The target is bacterial adenosylmethionine decarboxylase, and the binder is an 84-residue minibinder.

Target sequence: MLQTRTLGRQITASFEGCGGEAFADTARLTAVLRQVVKLLGFEEVAHISHSFAPQGSTSVLILAQSHIIAHTWPEYRALVIDLFACGEIHFFPAAEFVKAAVNAREYMIEERVRKVGTGDSAQEGIPEMTPHFKDNGFIIA

Starting binder sequence: SSSSSSSSSSSSAERRRLFRRLMRLLDELKEEADDPLERAFVEAIEPIIRRSNLDVEEAESWIRAMQNLLRVYRRQRRRRRRRQ

The two are predicted to dock like this:
């Protein structure tokens, strides 16, 4: 099959060694995400956040045709951001801003292009996917 | 850990050109940011940009981000002026 359609891109970013008020306070973290949205050129249409007991939070911003989600694990000093958007995502400036805002020691970013087939063909049976399980903590099919 | 790789040295002249463009965009942002939160944000990102030894791809990403901000700030400034 040569015909595919790109639906969007998914960014997953992990920030380590986090601290400071923007990491600890859910409202301040949401404000950081709002600046990220502006840096990326997206438009916020809604938001919701939740603080967990005894600690940790989730913040979700619904964007026009996309989203950004952040989770904190204060016990690991970790912040994770998931972003899906329909166009190209140039996340580097946002990652640098977040690193500074939450005093992170370092971060890692992964990007996945989300595609679907658009050809009109009956594929044989169940999609074949040969799982490649590696015990290095990153890839599970 | 980061997976980025070094750019070749043949991009030195392009990096300098893009950095000059970044500095012009930063000046434009400072002029357009007439809200206290906008000004505070521009002040927060300026040192991040100035400290970075940006390669071409990174500089282009920042240029896009600053153009996005500029569009937002201009739109918000127009909205504030209409409400006054």
């Amino acid at each position: 099959m040569l015909q595919t359609r790109t639906l969007g891109r998914q960014i997953t970013a992990s920030f380590e060694g986090c601290g400071g008020e923007a990491f600890a306070d859910t409202a301040r973290l949401t404000a950081v995400l709002r600046q990220v949205v502006k840096l990326l050129g997206f438009e916020e249409v809604a938001h919701i956040s939740h603080s967990f007991a005894p600690q940790g939070s989730t913040s979700v911003l619904i964007l026009a045709q996309s989203h950004i989600i952040a989770h904190t694990w204060p016990e690991y000093r970790a912040l994770v951001i998931d972003l899906f958007a329909c166009g190209e995502i140039h996340f580097f400036p946002a990652a640098e801003f977040v690193k500074a805002a939450v005093n992170a020691r370092e971060y890692m970013i992964e990007e996945r292009v989300r595609k679907v087939g658009t050809g009109d063909s009956a594929q044989e049976g169940i999609p074949e996917m040969t799982p490649h399980f590696k015990d290095n903590g990153f890839i599970i099919a | 850990s980061s997976s980025s790789s070094s750019s070749s040295s043949s991009s030195s002249a392009e990096r300098r050109r893009l950095f000059r463009r970044l500095m012009r965009l930063l000046d434009e942002l400072k002029e357009e940011a007439d809200d206290p939160l906008e000004r505070a944000f521009v002040e927060a990102i300026e040192p991040i940009i100035r400290r970075s030894n940006l390669d071409v791809e990174e500089a282009e990403s920042w240029i896009r981000a600053m153009q996005n901000l500029l569009r937002v700030y201009r739109r918000q400034r127009r909205r504030r002026r209409r409400r006054q």

All structures and outcomes here are computed predictions, judged at the binding interface rather than measured.

## Position 65

What happens if we change the binder's alanine 65 to serine, in its third helix? The modelled interaction gets much weaker. Ala65 rests against the target's Leu39 and Pro93, while the mutant finds no reliable placement. Serine adds only a hydroxyl, but burying it between nonpolar side chains is probably costly.

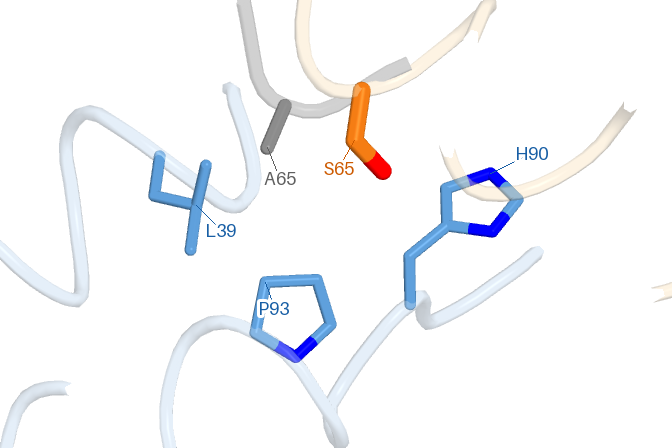
Alanine 65 to serine near the target's Leu39, His90 and Pro93, with the old side chain gray, the new one orange and target residues blue. Dashes in these pictures mark polar contacts in a single prediction; the discussion ignores those that don't recur across predictions.

## Positions 52 and 58

How about serine 52 to alanine, in a loop, with glutamate 58 to leucine, in the third helix? This mutant ranks far worse. Ser52 only grazes the target's Glu96, and Glu58 lies against its Phe92. Leucine might seem a natural partner for an aromatic ring, yet the model cannot dock the mutant with confidence. Either edit could be responsible.

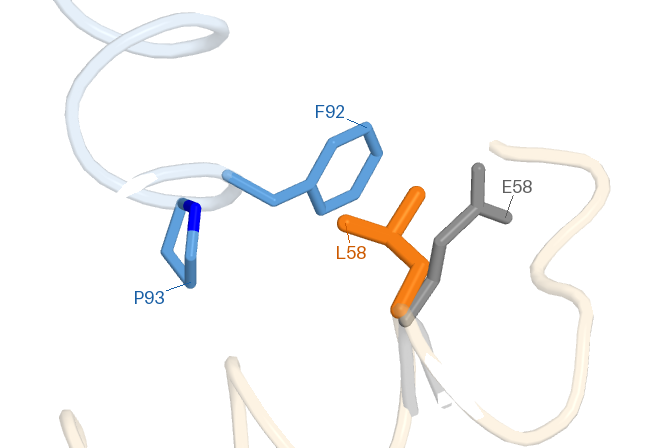
Glutamate 58 to leucine, overlaid on the earlier pose, near the target's Phe92 and Pro93.

## Position 54

What does leucine 54 to asparagine do in the same loop? It greatly weakens the modelled interaction. Leu54 covers part of the target's Phe92, and with asparagine no dependable pose emerges. The side chains are similar in size, so the likely problem is offering a polar amide to a hydrophobic ring.

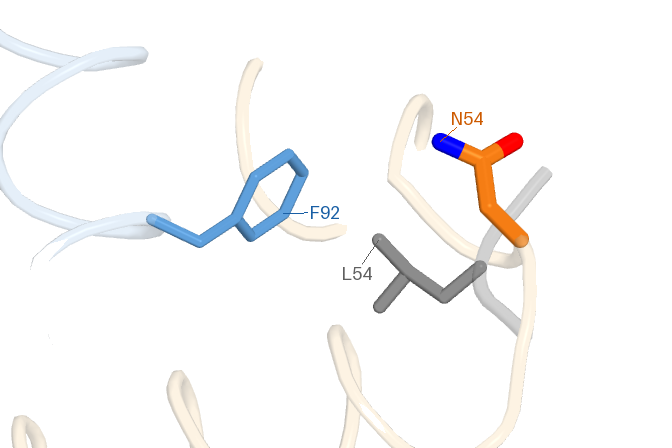
Leucine 54 to asparagine, overlaid on the earlier pose, beside the target's Phe92.

## Positions 41 and 58

Suppose we pair phenylalanine 41 to tryptophan, in the second helix, with glutamate 58 to threonine? The ranking falls steeply, and the pose becomes uncertain. The binder's Phe41 nestles against the target's Gln35, Leu39 and Phe97, where tryptophan may be too bulky. Threonine may also be too short to replace Glu58 against the target's Phe92. We cannot separate the two effects.

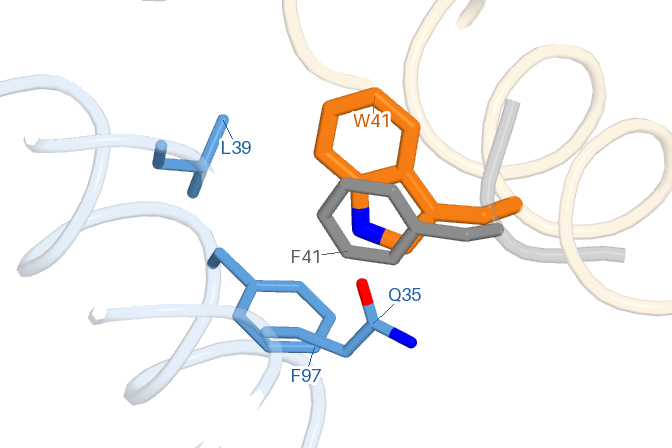
Phenylalanine 41 to tryptophan, overlaid on the earlier pose, among the target's Gln35, Leu39 and Phe97.

## Position 76

What about glutamine 76 to glutamate, farther along the third helix? The mutant ranks better and becomes the working design. Neither side chain keeps a steady hold on the target, so contacts do not explain the gain. The new negative charge might suit the target's nearby Lys38, but that is conjecture.

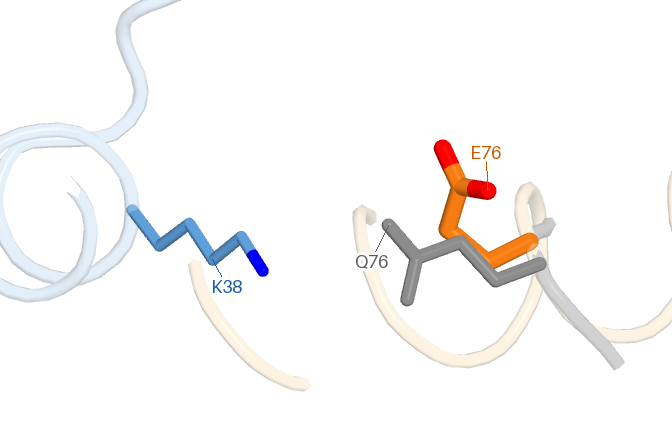
Glutamine 76 to glutamate, with the target's Lys38.

## Position 65 again

With Glu76 in place, how does alanine 65 to serine fare? Once more, the modelled interaction is much weaker. Alanine's fit against the target's Leu39 and Pro93 gives way to an unreliable pose. The same result on two backgrounds supports the idea that this spot needs a nonpolar side chain.

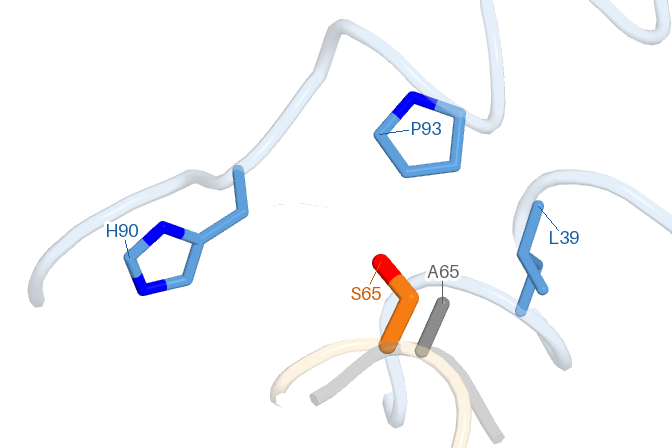
Alanine 65 to serine, with the target's Leu39, His90 and Pro93.

## Positions 52 and 69

What if serine 52 to alanine comes with leucine 69 to methionine, in the third helix? The pair ranks far worse, with no trustworthy placement. Leu69 leans on the target's Lys38 and Leu39, and flexible methionine may fill that space less well than branched leucine. However, Ala52, near the target's Glu96, has now appeared in two poorly ranked mutants and cannot be cleared.

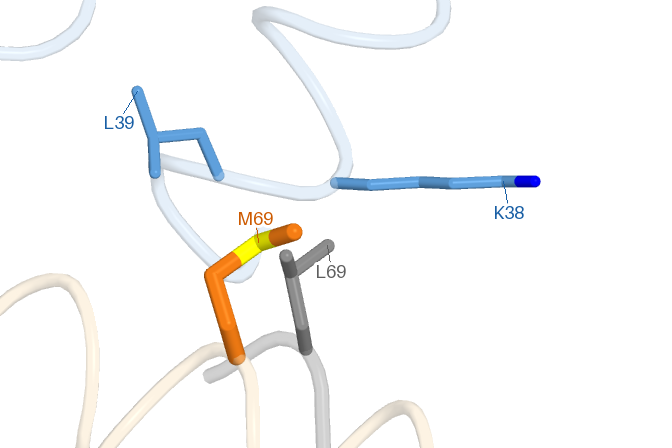
Leucine 69 to methionine beside the target's Lys38 and Leu39.

## Positions 45 and 68

Where do isoleucine 45 to valine and asparagine 68 to aspartate take us? To a much weaker modelled interaction and an unsettled pose. Ile45, in the second helix, just brushes the target's Phe97. Asn68, in the third, hydrogen-bonds to the backbone of the target's Leu39 and sits against its Gly41. Aspartate lacks the amide that can donate to a backbone carbonyl, a plausible cause, though valine may contribute.

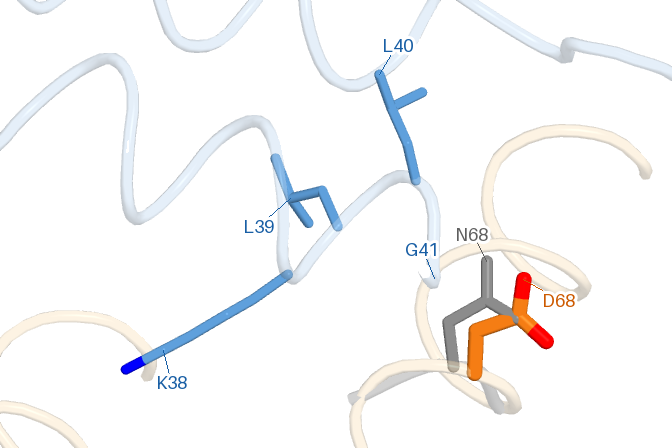
Asparagine 68 to aspartate, overlaid on the earlier pose, near the target's Lys38, Leu39, Leu40 and Gly41.

## Positions 5 and 61

What follows from serine 5 to arginine, in the first helix, plus serine 61 to aspartate, in the third? The modelled interaction gets stronger, and both edits enter the working design. Position 5 has no lasting target contact before or after. Ser61 touches only the target's Pro93, whereas Asp61 also nestles against His90 and Phe92 and hydrogen-bonds to His90. The binder's Arg64 gives up its own bond to that histidine. Aspartate is the likelier source of the gain, although it is not tested alone.

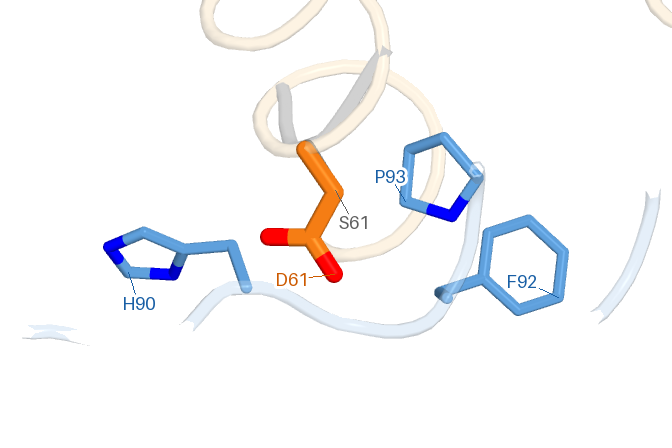
Serine 61 to aspartate, with the target's His90, Phe92 and Pro93.

## Position 68

How does asparagine 68 to tyrosine compare? It ranks far worse. In the working design, Asn68 hydrogen-bonds to the target's backbone at Leu39 and Leu40, while tyrosine keeps only the contact with the target's Gly41. The binder's Asp61 also slips off Phe92 and its Leu69 off Leu39, though Arg64 regains its bond to His90. The ring apparently cannot stand in for a compact amide and disturbs the surrounding fit.

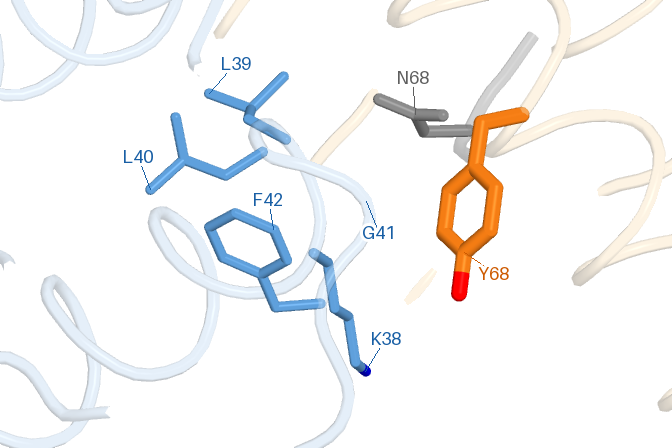
Asparagine 68 to tyrosine beside the target's stretch from Lys38 to Phe42.

## Position 52

What does serine 52 to arginine do by itself? The ranking hardly moves, and the working design keeps serine. Its faint touch on the target's Glu96 disappears, and arginine forms no steady salt bridge despite the opposite charge. That touch seems dispensable, although this does not tell us whether alanine is harmless here.

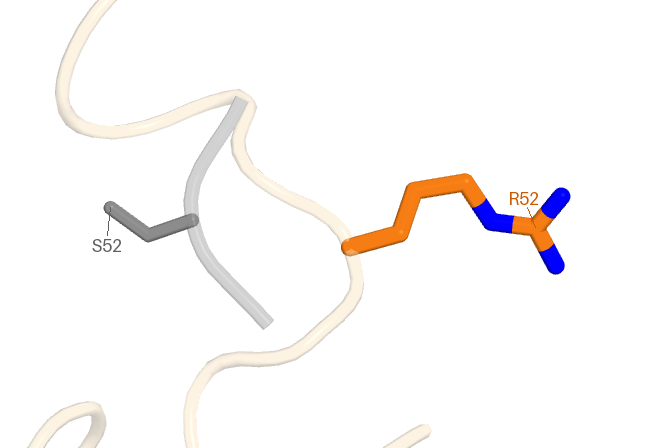
Serine 52 to arginine, with the old binder overlaid on the new pose and no target residue close enough to draw.

## Positions 64 and 73

What comes of arginine 64 to phenylalanine with tyrosine 73 to phenylalanine, both in the third helix? The modelled interaction stays about the same, and neither edit is kept. Phe64 lies against the target's His90 as arginine does, and position 73 makes no consistent contact either way. The positive charge at 64 appears unnecessary.

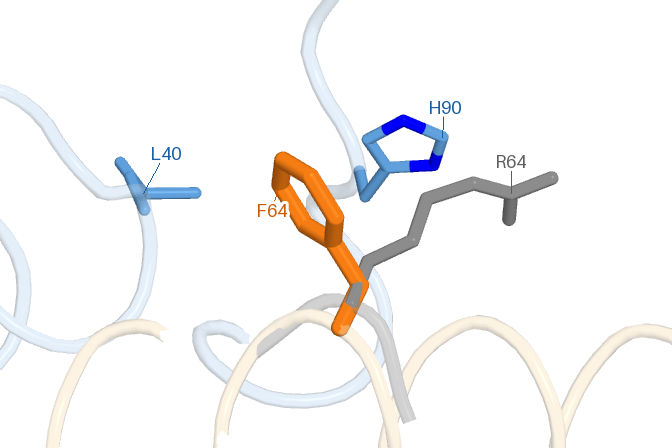
Arginine 64 to phenylalanine near the target's Leu40 and His90.

## Positions 41 and 64

And if we combine phenylalanine 41 to tyrosine with arginine 64 to tyrosine? This mutant ranks worse. Tyr41 still meets the target's Gln35 and Phe97 but loses Leu39, while Tyr64 stays against His90. Elsewhere, the binder's Tyr73 gains a hydrogen bond to Gln35 and its Asp61 loses contact with Phe92. Since a ring at 64 seems tolerated, suspicion falls on the hydroxyl at 41, in a largely hydrophobic patch.

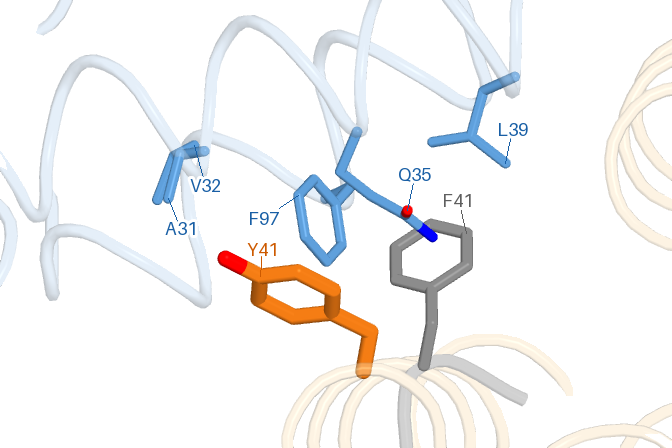
Phenylalanine 41 to tyrosine among the target's Ala31, Val32, Gln35, Leu39 and Phe97.

## Position 61

What is the effect of aspartate 61 to glutamate? The modelled interaction weakens sharply. Glu61 still touches the target's His90 and Pro93, but trades the hydrogen bond to His90 and the packing against Phe92 for a bond to Phe92's backbone. The charge is unchanged, so the extra methylene probably carries the carboxylate past its best position.

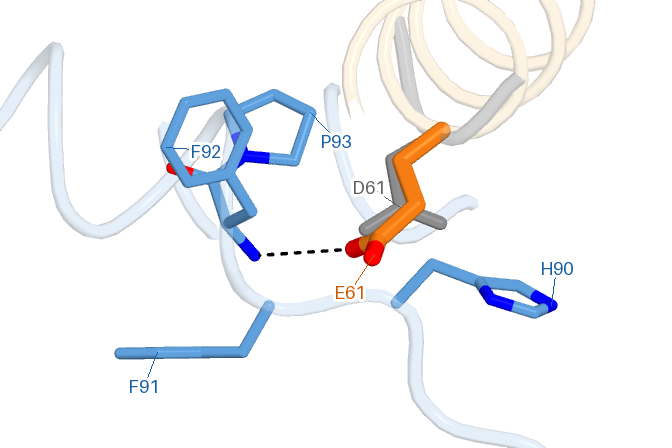
Aspartate 61 to glutamate, with the target's His90, Phe91, Phe92 and Pro93.

## Position 64

What happens when we reverse a charge with arginine 64 to glutamate? The mutant ranks about level with the working design, which stays as it is. Glu64 hydrogen-bonds to the target's His90, while the binder's Asp61 loses both its bond to that histidine and its contact with Phe92. The acids seem to trade roles, so a new bond need not be a net gain.

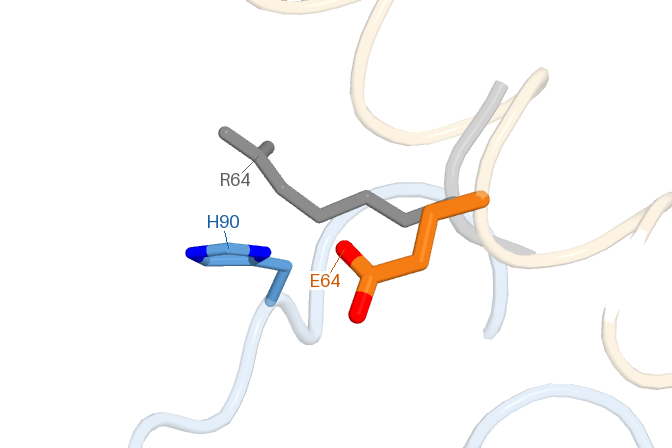
Arginine 64 to glutamate beside the target's His90.

## Position 69

How does the binder respond to leucine 69 to histidine? Its ranking drops a long way. Leucine fits against the target's Lys38 and Leu39, but with histidine the model settles on no convincing pose. A flat, polar ring is probably a poor match for leucine and the hydrocarbon stem of lysine.

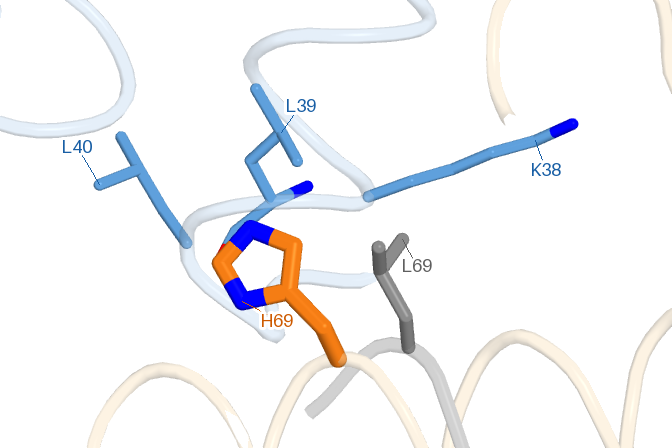
Leucine 69 to histidine near the target's Lys38, Leu39 and Leu40.

## Another side chain at 65

What about alanine 65 to glutamine? The result is a far weaker modelled interaction, without a reliable placement. Glutamine brings both bulk and polarity to the space alanine occupies against the target's Leu39 and Pro93. Taken with serine, this suggests a snug, nonpolar site, though larger hydrophobic residues remain untested.

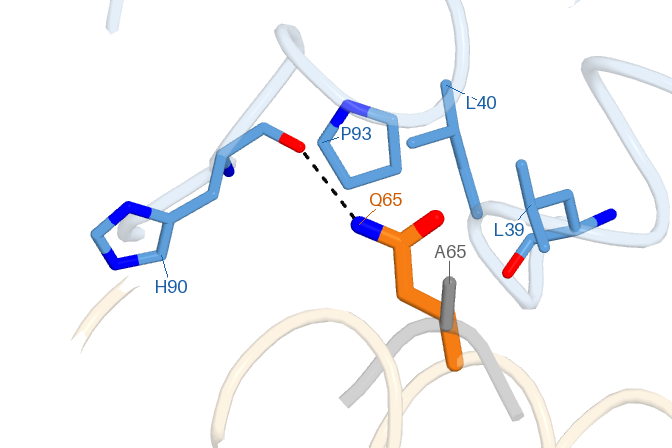
Alanine 65 to glutamine among the target's Leu39, Leu40, His90 and Pro93.

## Positions 4 and 37

What do serine 4 to leucine, in the first helix, and leucine 37 to glutamate, in the second, do together? They strengthen the modelled interaction, and the working design takes both. Position 4 has no steady contact in either form. Leu37 has none either, but Glu37 hydrogen-bonds to the target's Gln35, whose amide is a good donor for a carboxylate. That bond may explain the gain, though Leu4 could share the credit.

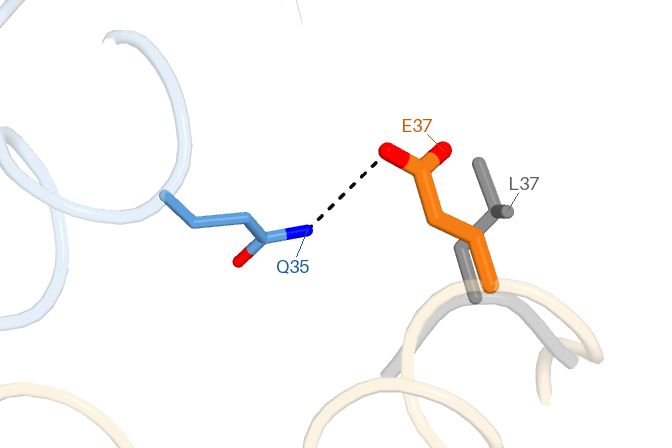
Leucine 37 to glutamate beside the target's Gln35.

## Positions 37 and 41

How do glutamate 37 to phenylalanine and phenylalanine 41 to methionine fare? The mutant ranks worse, and neither edit is kept. Phe37 gives up the hydrogen bond to the target's Gln35, while Met41 preserves the contacts with Gln35, Leu39 and Phe97. A new salt bridge between the binder's Arg75 and the target's Glu43 does not make up the difference. The lost bond is a reasonable suspect, but methionine may also fit less well.

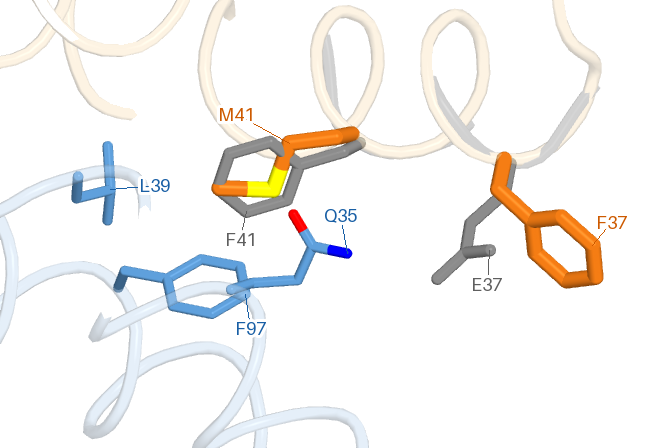
Phenylalanine 41 to methionine and glutamate 37 to phenylalanine, with the target's Gln35, Leu39 and Phe97.

## What this target wants

The best design carries Leu4, Arg5, Glu37, Asp61 and Glu76. It ranks far better than the start, and its interface is predicted with confidence.

Final binder sequence: SSSLRSSSSSSSAERRRLFRRLMRLLDELKEEADDPEERAFVEAIEPIIRRSNLDVEEAEDWIRAMQNLLRVYRRERRRRRRRQ

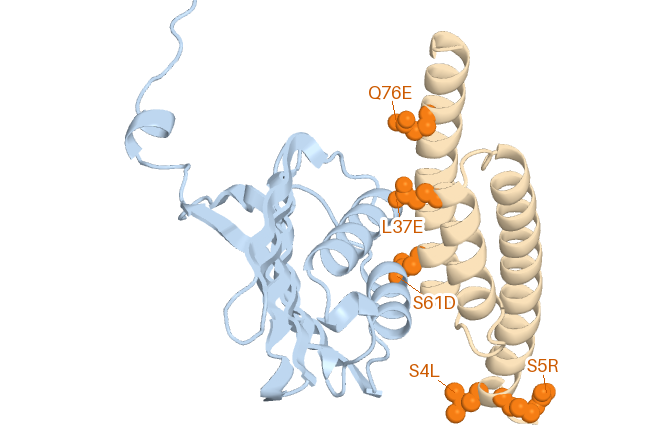
The whole final complex, with the target pale blue, the binder pale orange and the side chains that differ from the start as orange spheres.

The predictions favor a hydrophobic core covering the target's Leu39, Phe92, Pro93 and Phe97. On the binder, that means small Ala65, leucines at 54 and 69, and probably Phe41, whose replacements are only tested in pairs. The binder's Trp62 adds packing on Phe92 and Pro93, Glu58 on Phe92, and Ile48 on Glu96 and Ala100, though none of these is edited alone.

Around that core, the predictions favor well-placed polar groups on the binder: Asn68 for the target's backbone at Leu39, a short aspartate at 61 for His90, and probably Glu37 for Gln35. Glu76 helps without a clear contact. Position 64 appears to accept varied chemistry, and position 52 tolerates arginine. The predictions argue against polar replacements at 54, 65 and 69, a bulky ring at 68, and a longer acid at 61.